# Fitting a minibinder to a Janthinobacterium DUF4262 protein

The starting design is an 86-residue minibinder that rests two helices against a DUF4262 domain-containing protein from Janthinobacterium. Every structure and binding outcome here comes from computational prediction, not from measurement.

Target: MVRQAGEDASEQKVIDDIATHGWHCVHISGDEEGPGYSFTIGVYHSFGLPDFLIMGLPQATAHQILDVALDAARSGAITDFTCTTDALLKGHPCAFVRVPEAQYRDYVGYARWYYQGNDFTLQQIVWPSRDGHFPWDAEAGEAYVASQPLLGPAPRLA

Starting design: SKRNRKKASYYFERAKEEADFNDQHALIDILIEFLWFLLELSREDLEALLEYIKKTDASNKEIKEMFIEQVEEAIKLKDRLEASSN

Computed backbone of the complex, before any changes:
Amino acid sequence: MVRQAGEDASEQKVIDDIATHGWHCVHISGDEEGPGYSFTIGVYHSFGLPDFLIMGLPQATAHQILDVALDAARSGAITDFTCTTDALLKGHPCAFVRVPEAQYRDYVGYARWYYQGNDFTLQQIVWPSRDGHFPWDAEAGEAYVASQPLLGPAPRLA
Amino acid sequence: SKRNRKKASYYFERAKEEADFNDQHALIDILIEFLWFLLELSREDLEALLEYIKKTDASNKEIKEMFIEQVEEAIKLKDRLEASSN
Repeated sequence: MVRQAGEDASEQKVIDDIATHGWHCVHISGDEEGPGYSFTIGVYHSFGLPDFLIMGLPQATAHQILDVALDAARSGAITDFTCTTDALLKGHPCAFVRVPEAQYRDYVGYARWYYQGNDFTLQQIVWPSRDGHFPWDAEAGEAYVASQPLLGPAPRLA
Repeated sequence: SKRNRKKASYYFERAKEEADFNDQHALIDILIEFLWFLLELSREDLEALLEYIKKTDASNKEIKEMFIEQVEEAIKLKDRLEASSN
């Protein structure tokens, strides 16, 4: 059962956004230890799709991509998260990394609060380097790799 | 450098145009291309670019703020990489 009411304005905003729009976007600032990241809450509840997370992008950029990813998943443009997709970046396939439940407490506490536990799925959207490499590729540049920590094991791509 | 500022101005004008047309996909493409450009710059070049962008009057303040954030995050990335090298 999902959270029905918040105890403060911030929590109530999450509930209201999900009730009204089907989802809410959380932005976590980067610091000395790692990049910022953004994730959705409510996508799993509202649409039966995984919630999404994206690393290493500024807040506004991340919000735009999460919005596009949700639209693509709802329309059926993305259905198989074990494959790359062209639906997010024109000419630059993105990949997905399933986020294991072990990561939820450290990274998506607000999602755990809304779902009152870990009963939701979460996919990290992985954007490529300019040359089409991913963080698990040997050819990927150091700065690009460091910008995008992976929260789960590298996928086996088709 | 003058080349870096010219590149950033190019990306800014493209982003402003796509935001004016509400072309979300095109805007995302431009923001990611700008990020790829930033990842190739030295920390010194990023600092110089940040100063330039902050001083530039912009017709679209939201896009300017997005660009500033991207440069600031790229600088933090360089700092993290420098720290891990020590």

The binder's helix 2 lays I28, I32, L35 and W36 across a largely nonpolar surface that includes target L57, I65, V68, L89 and W127. Helix 4 runs past target P58 toward a loop around target G34 and a helix around target A143. Each candidate changes the reference, the best design so far. Residues are the binder's unless assigned to the target.

## Helix 4 and the start of helix 2

What do E69R, Q70E, E73R and L81K do together? E69 hydrogen-bonds to the target's Q59 backbone, Q70 meets target P58, E73 has little contact, and L81 rests on target E142, A143 and A146. The candidate is expected to be a much weaker binder. R69 has no steady partner, and new bonds from R73 to the target's G56 backbone and from K81 to target E142 apparently cannot compensate.

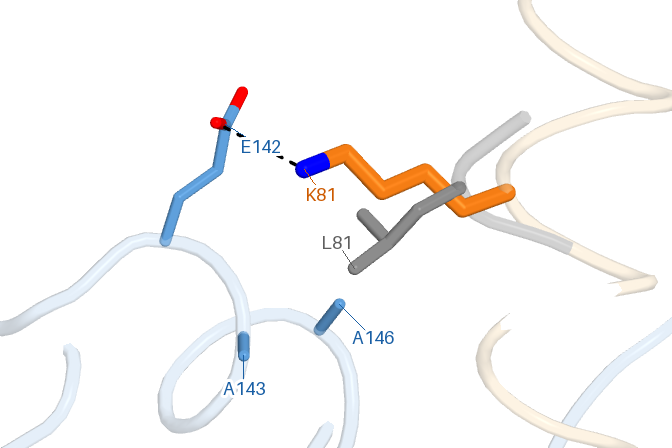
L81K beside target E142, A143 and A146, with the old side chain gray, the new one orange and the target's residues blue. These views use one predicted model apiece and draw its polar contacts as dashes; only those that persist from model to model count as bonds in the text.

How about I28S, R80M and L81K? I28 lies against target Q64, I65 and V68, R80 hydrogen-bonds to the backbone of target D31 and G34, and L81 sits by target A143. Again we expect a much weaker binder. S28 bonds to target Q64 but gives up nonpolar contact, M80 cannot donate arginine's hydrogen bonds, and K81 only grazes the surface. Any of these could contribute.

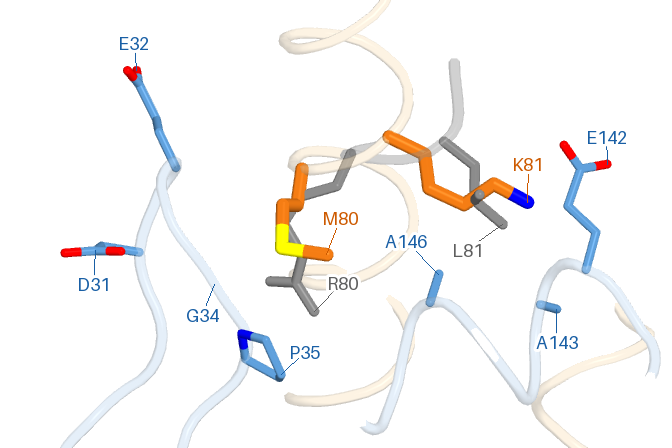
R80M and L81K with target D31, G34, E142 and A143.

What follows from D20K, Q24R and Q70A? D20 has no steady partner, Q24 hydrogen-bonds to target Q64 and D67, and Q70 touches target P58. Predicted binding is about the same, so the starting design remains the reference. R24 forms salt bridges with target D67 and D71, perhaps just trading one polar arrangement for another, while A70 scarcely reaches P58.

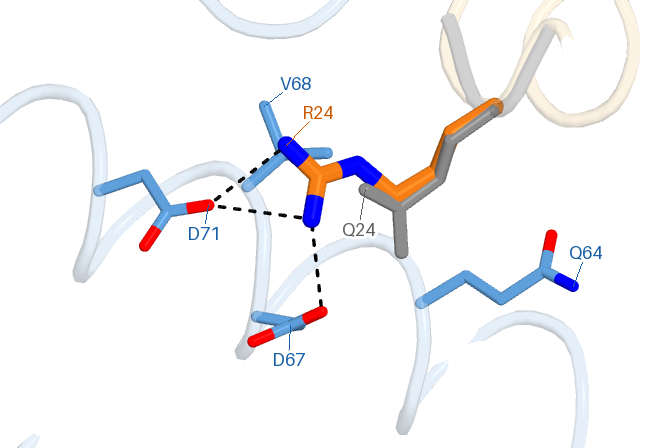
Q24R with target Q64, D67, V68 and D71.

## The middle of the interface and its rim

Where do I32M, T56L and L77H lead? I32 contacts target L57, I65 and L89, T56 sits in a loop with no lasting target contact, and L77 meets target A143, A146 and S147. This candidate is expected to be a stronger binder and becomes the reference, carrying all three changes forward. Flexible M32 also reaches target W127, H77 bonds to the target's A143 backbone, and E33 gains a salt bridge with target R130. A fuller fit is plausible, though no single change can be credited.

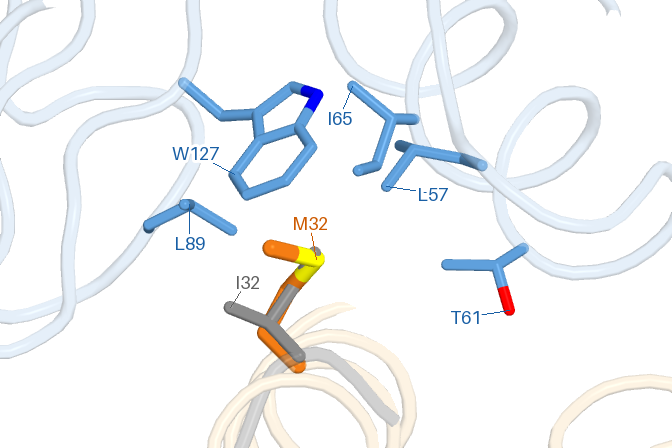
I32M among target L57, I65, L89 and W127.

What about Q24V, E73K, R80E and L81V? Q24 bonds to target Q64 and D67, E73 touches target P58, R80 holds the target's G34 loop, and L81 meets target A143. The prediction is a much weaker binder. K73 adds contact with target L57, but both valines and E80 make only glancing contact. Glutamate probably suits that loop poorly, since target D31 and E32 are also acidic.

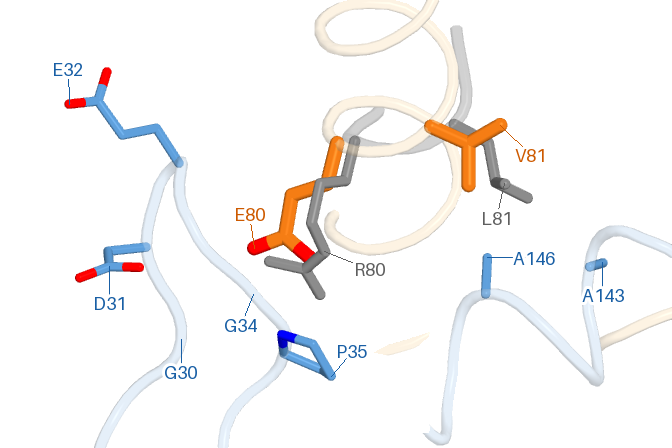
R80E and L81V with target D31, E32, G34 and A143.

How does the design take Q24R, Q70I and E73T? Q24 has its usual partners, Q70 and E73 both touch target P58, and Q70 now also bonds to target T61. It is expected to bind about as well as the reference, which stays. R24 again pairs with target D67 and D71, while I70 and T73 keep contact with P58. The bond to T61 seems dispensable.

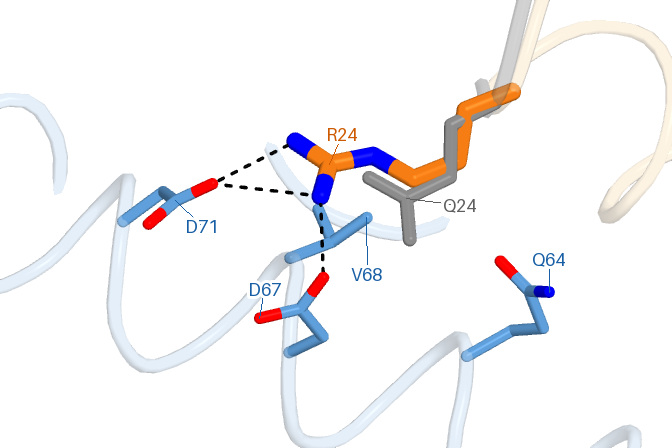
Q24R beside target Q64, D67 and D71.

And Q24R with D29K and Q70A? Besides the contacts of Q24 and Q70, this involves D29's hydrogen bond to the target's K90 backbone. Expected binding is again essentially unchanged, and nothing is carried forward. R24 makes the same salt bridges, A70 touches target P58, and K29 merely brushes target K90 and H92. This suggests that D29's bond can be spared in this combination.

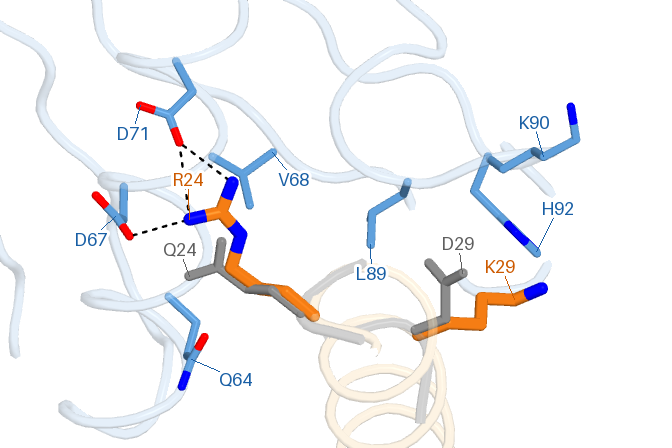
Q24R and D29K with target D67, D71, K90 and H92.

## Helix 2 and the surface around target W127

What happens with Q24A, H25F, W36E and E69T? Q24 and H25 meet target V68, and E69 bonds to the backbone of target Q59 and A60. W36 lies against target H92 and P128 through R130, bonding to the P128 backbone. A much weaker binder is expected, and its position on the target is too uncertain to read contacts from. Replacing a broad ring with a small acid is one plausible cause, alongside the removal of Q24's and E69's bonding groups.

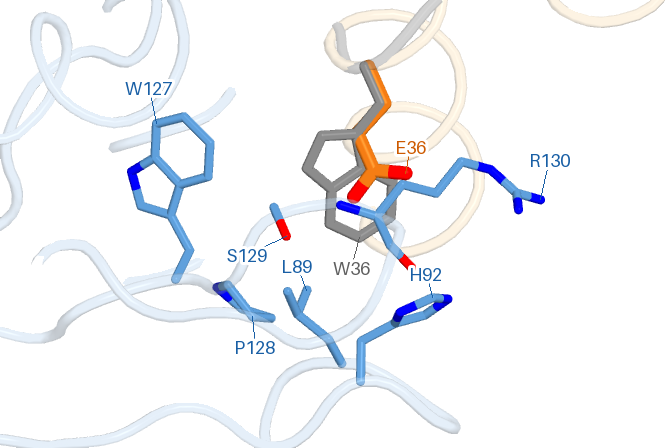
W36E, laid onto the reference's pose, with target H92, W127, P128 and R130.

What comes of S9K, L35I, Q70I and E73T? S9 has no steady partner, L35 touches target W127, and Q70 and E73 meet target P58. We expect a stronger binder, and all four changes enter the new reference. I35 now lies against target L57, P58 and T61, while I70 and T73 stay on P58 and K9 remains unengaged. Since Q70I and E73T brought no gain alongside Q24R, a better fit of the branched I35 is a tempting explanation, but it is never tested alone.

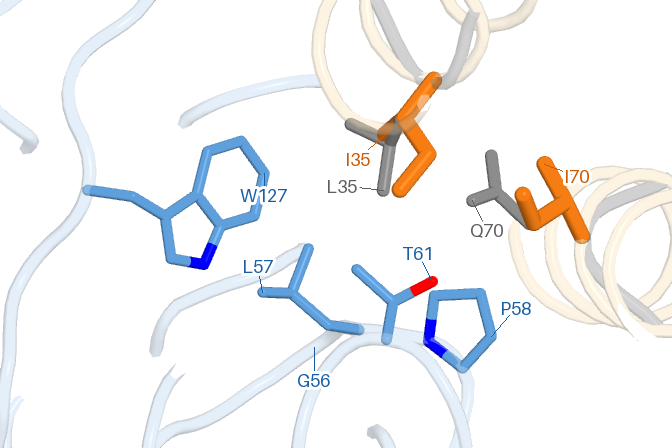
L35I and Q70I with target L57, P58, T61 and W127.

How do W36V, R80T and L81W fare? W36 now spans target L89, H92 and P128 through R130, R80 bonds to the target's G34 loop, and L81 touches target A143. The result is expected to be a much weaker binder. W81 meets target E142, V36 reaches only target W127 and R130, and T80 hardly meets its loop. The shorter side chains at 36 and 80 lose their backbone hydrogen bonds, a likely cost.

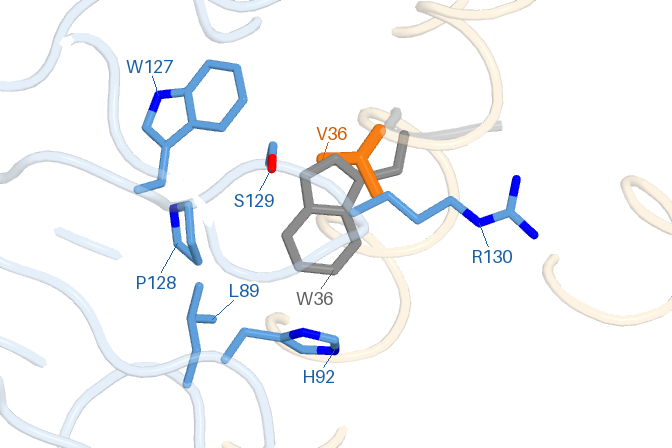
W36V with target L89, H92, W127, P128 and R130.

What of M32D, E33W, T73A and L81M? M32 nestles among target L57, L89 and W127, E33 pairs with target R130, T73 touches target P58, and L81 meets target A143. This should be a much weaker binder by prediction, and no reliable placement emerges. Burying aspartate among nonpolar groups would be costly, and tryptophan cannot replace E33's salt bridge.

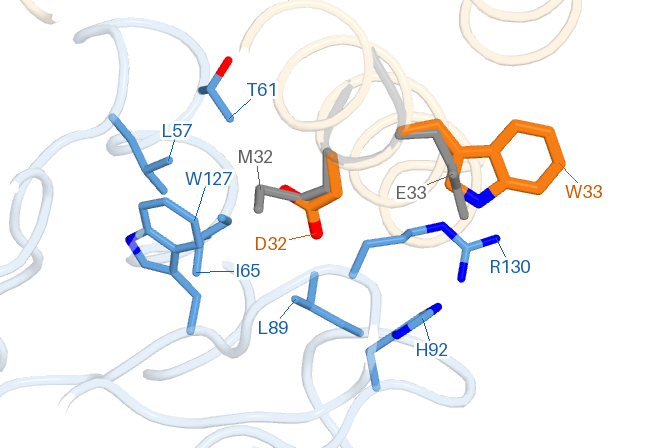
M32D and E33W, laid onto the reference's pose, with target L57, L89, W127 and R130.

## Along both contact helices

What do Q24L, D29E, I35R and M66I bring? Q24 and D29 hydrogen-bond to the target, I35 covers target L57, P58 and T61, and M66 touches target A60. The candidate is expected to be a weaker binder. I66 keeps its contact, but L24 and E29 form no hydrogen bonds. R35 bonds to the target's G56 backbone yet leaves P58 and T61, suggesting a poorer fit to this largely nonpolar patch.

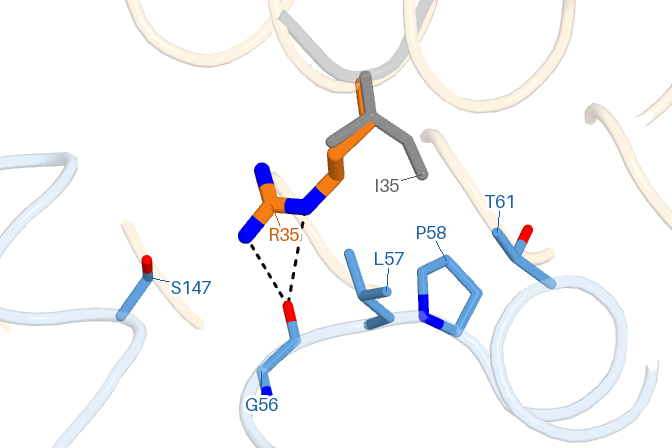
I35R with target G56, L57, P58 and T61.

Where do Q24E, D29K, I70H and R80E leave the design? Q24 bonds to target Q64 and D67, D29 to target K90 and R80 to the target's G34 loop, while I70 rests on target P58. A weaker binder is expected. K29 meets target H92 and H70 bonds to target T61, but E24 sits near target D67 and D71, and E80 loses arginine's bonds. Charge repulsion at both acidic patches may contribute.

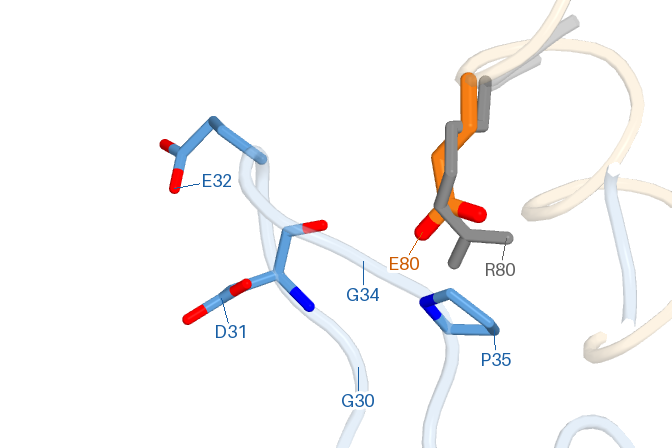
R80E with target D31, E32, G34 and P35.

What about D29Q, W36F, R80Q and L81M? D29, W36 and R80 each bond to the target's backbone, and L81 touches target A143. The expectation is a weaker binder. Q29 keeps its bond and M81 its contact, but Q80 only skims target D31. F36 offers a ring without the NH needed to bond to target P128, so aromatic character alone may not suffice.

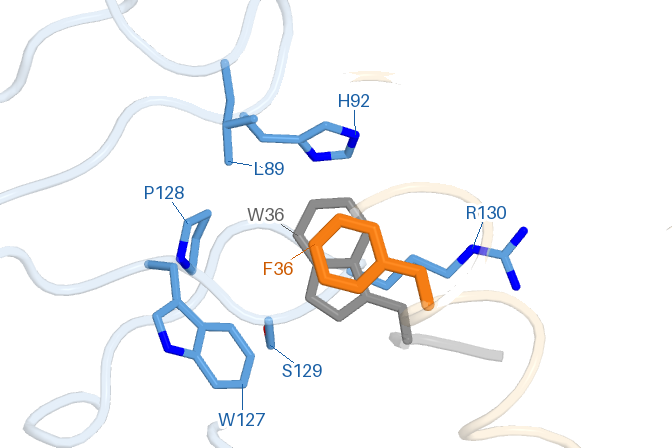
W36F with target H92, W127, P128 and R130.

How do I28V, L31Y, I35L and L39M play out? I28 meets target Q64, I65 and V68, L31 target T61, I35 the patch around target P58, and L39 target A143 and Y144. Here too we expect a weaker binder. V28 loses target V68, Y31 and L35 touch only lightly, and M39 trades target A143 for W127. Shape seems to matter even among hydrophobic side chains.

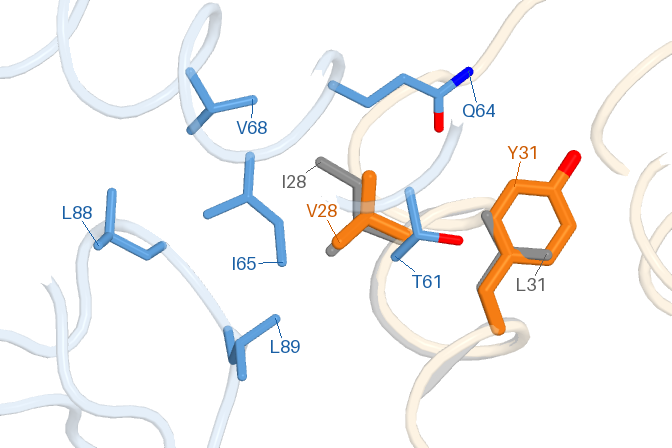
I28V and L31Y with target T61, Q64, I65 and V68.

What results from H25Y, M32R, I70L and R80H? H25 touches target V68, M32 lies among target L57, L89 and W127, I70 meets target P58, and R80 bonds to the target's G34 loop. The candidate is expected to be a much weaker binder, with no trustworthy model of how it sits. A charge in the nonpolar center and the shorter reach of H80 are both plausible causes.

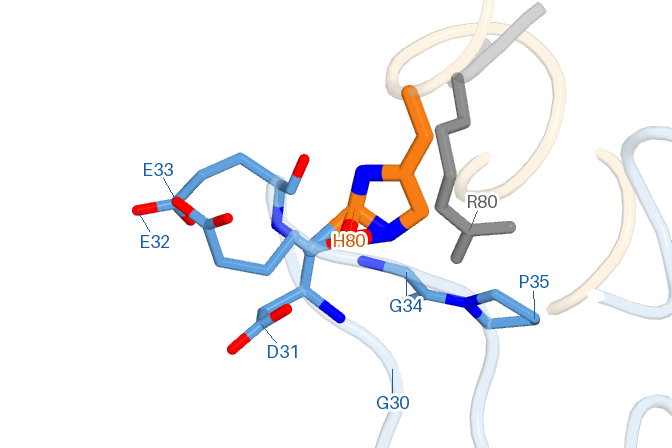
R80H with target D31, E32, G34 and P35.

## What the target asks of a binder

The best design carries S9K, I32M, L35I, T56L, Q70I, E73T and L77H. Its interface is modelled with confidence, and it is expected to be a much stronger binder than the start.

Final design: SKRNRKKAKYYFERAKEEADFNDQHALIDILMEFIWFLLELSREDLEALLEYIKKLDASNKEIKEMFIEIVETAIKHKDRLEASSN

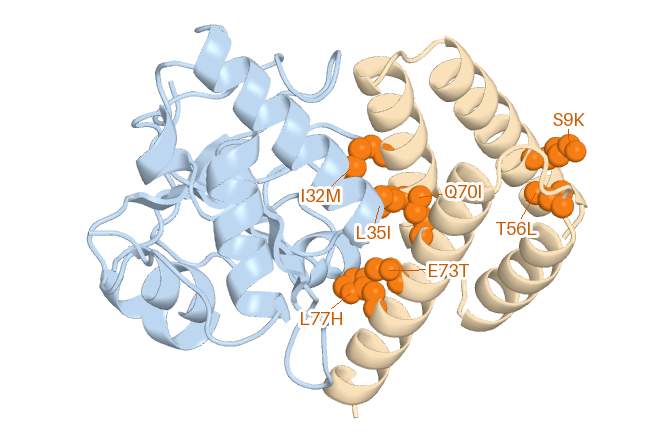
The final complex, with the target pale blue, the binder pale orange and side chains that differ from the start as orange spheres.

Because the changes come in groups, each position's role is an inference. The predictions favor a closely fitted nonpolar core on helix 2: isoleucine at 28 and 35, methionine at 32, and tryptophan at 36, where it supplies both a broad ring and a backbone hydrogen bond.

Around that core, they favor E33 beside target R130, E69 and H77 bonding to the target's backbone, and arginine at 80 reaching the target's acidic G34 loop. Every candidate that replaces R80 or L81 is predicted to be weaker, though the two often change together. Position 24 accepts glutamine or arginine, and 70 tolerates several side chains.

The predictions argue against charges at 32 or 35, acids at 24 or 80, and smaller side chains at 28 or 36. They also give little reason to add a salt bridge at the rim at the expense of an existing fit.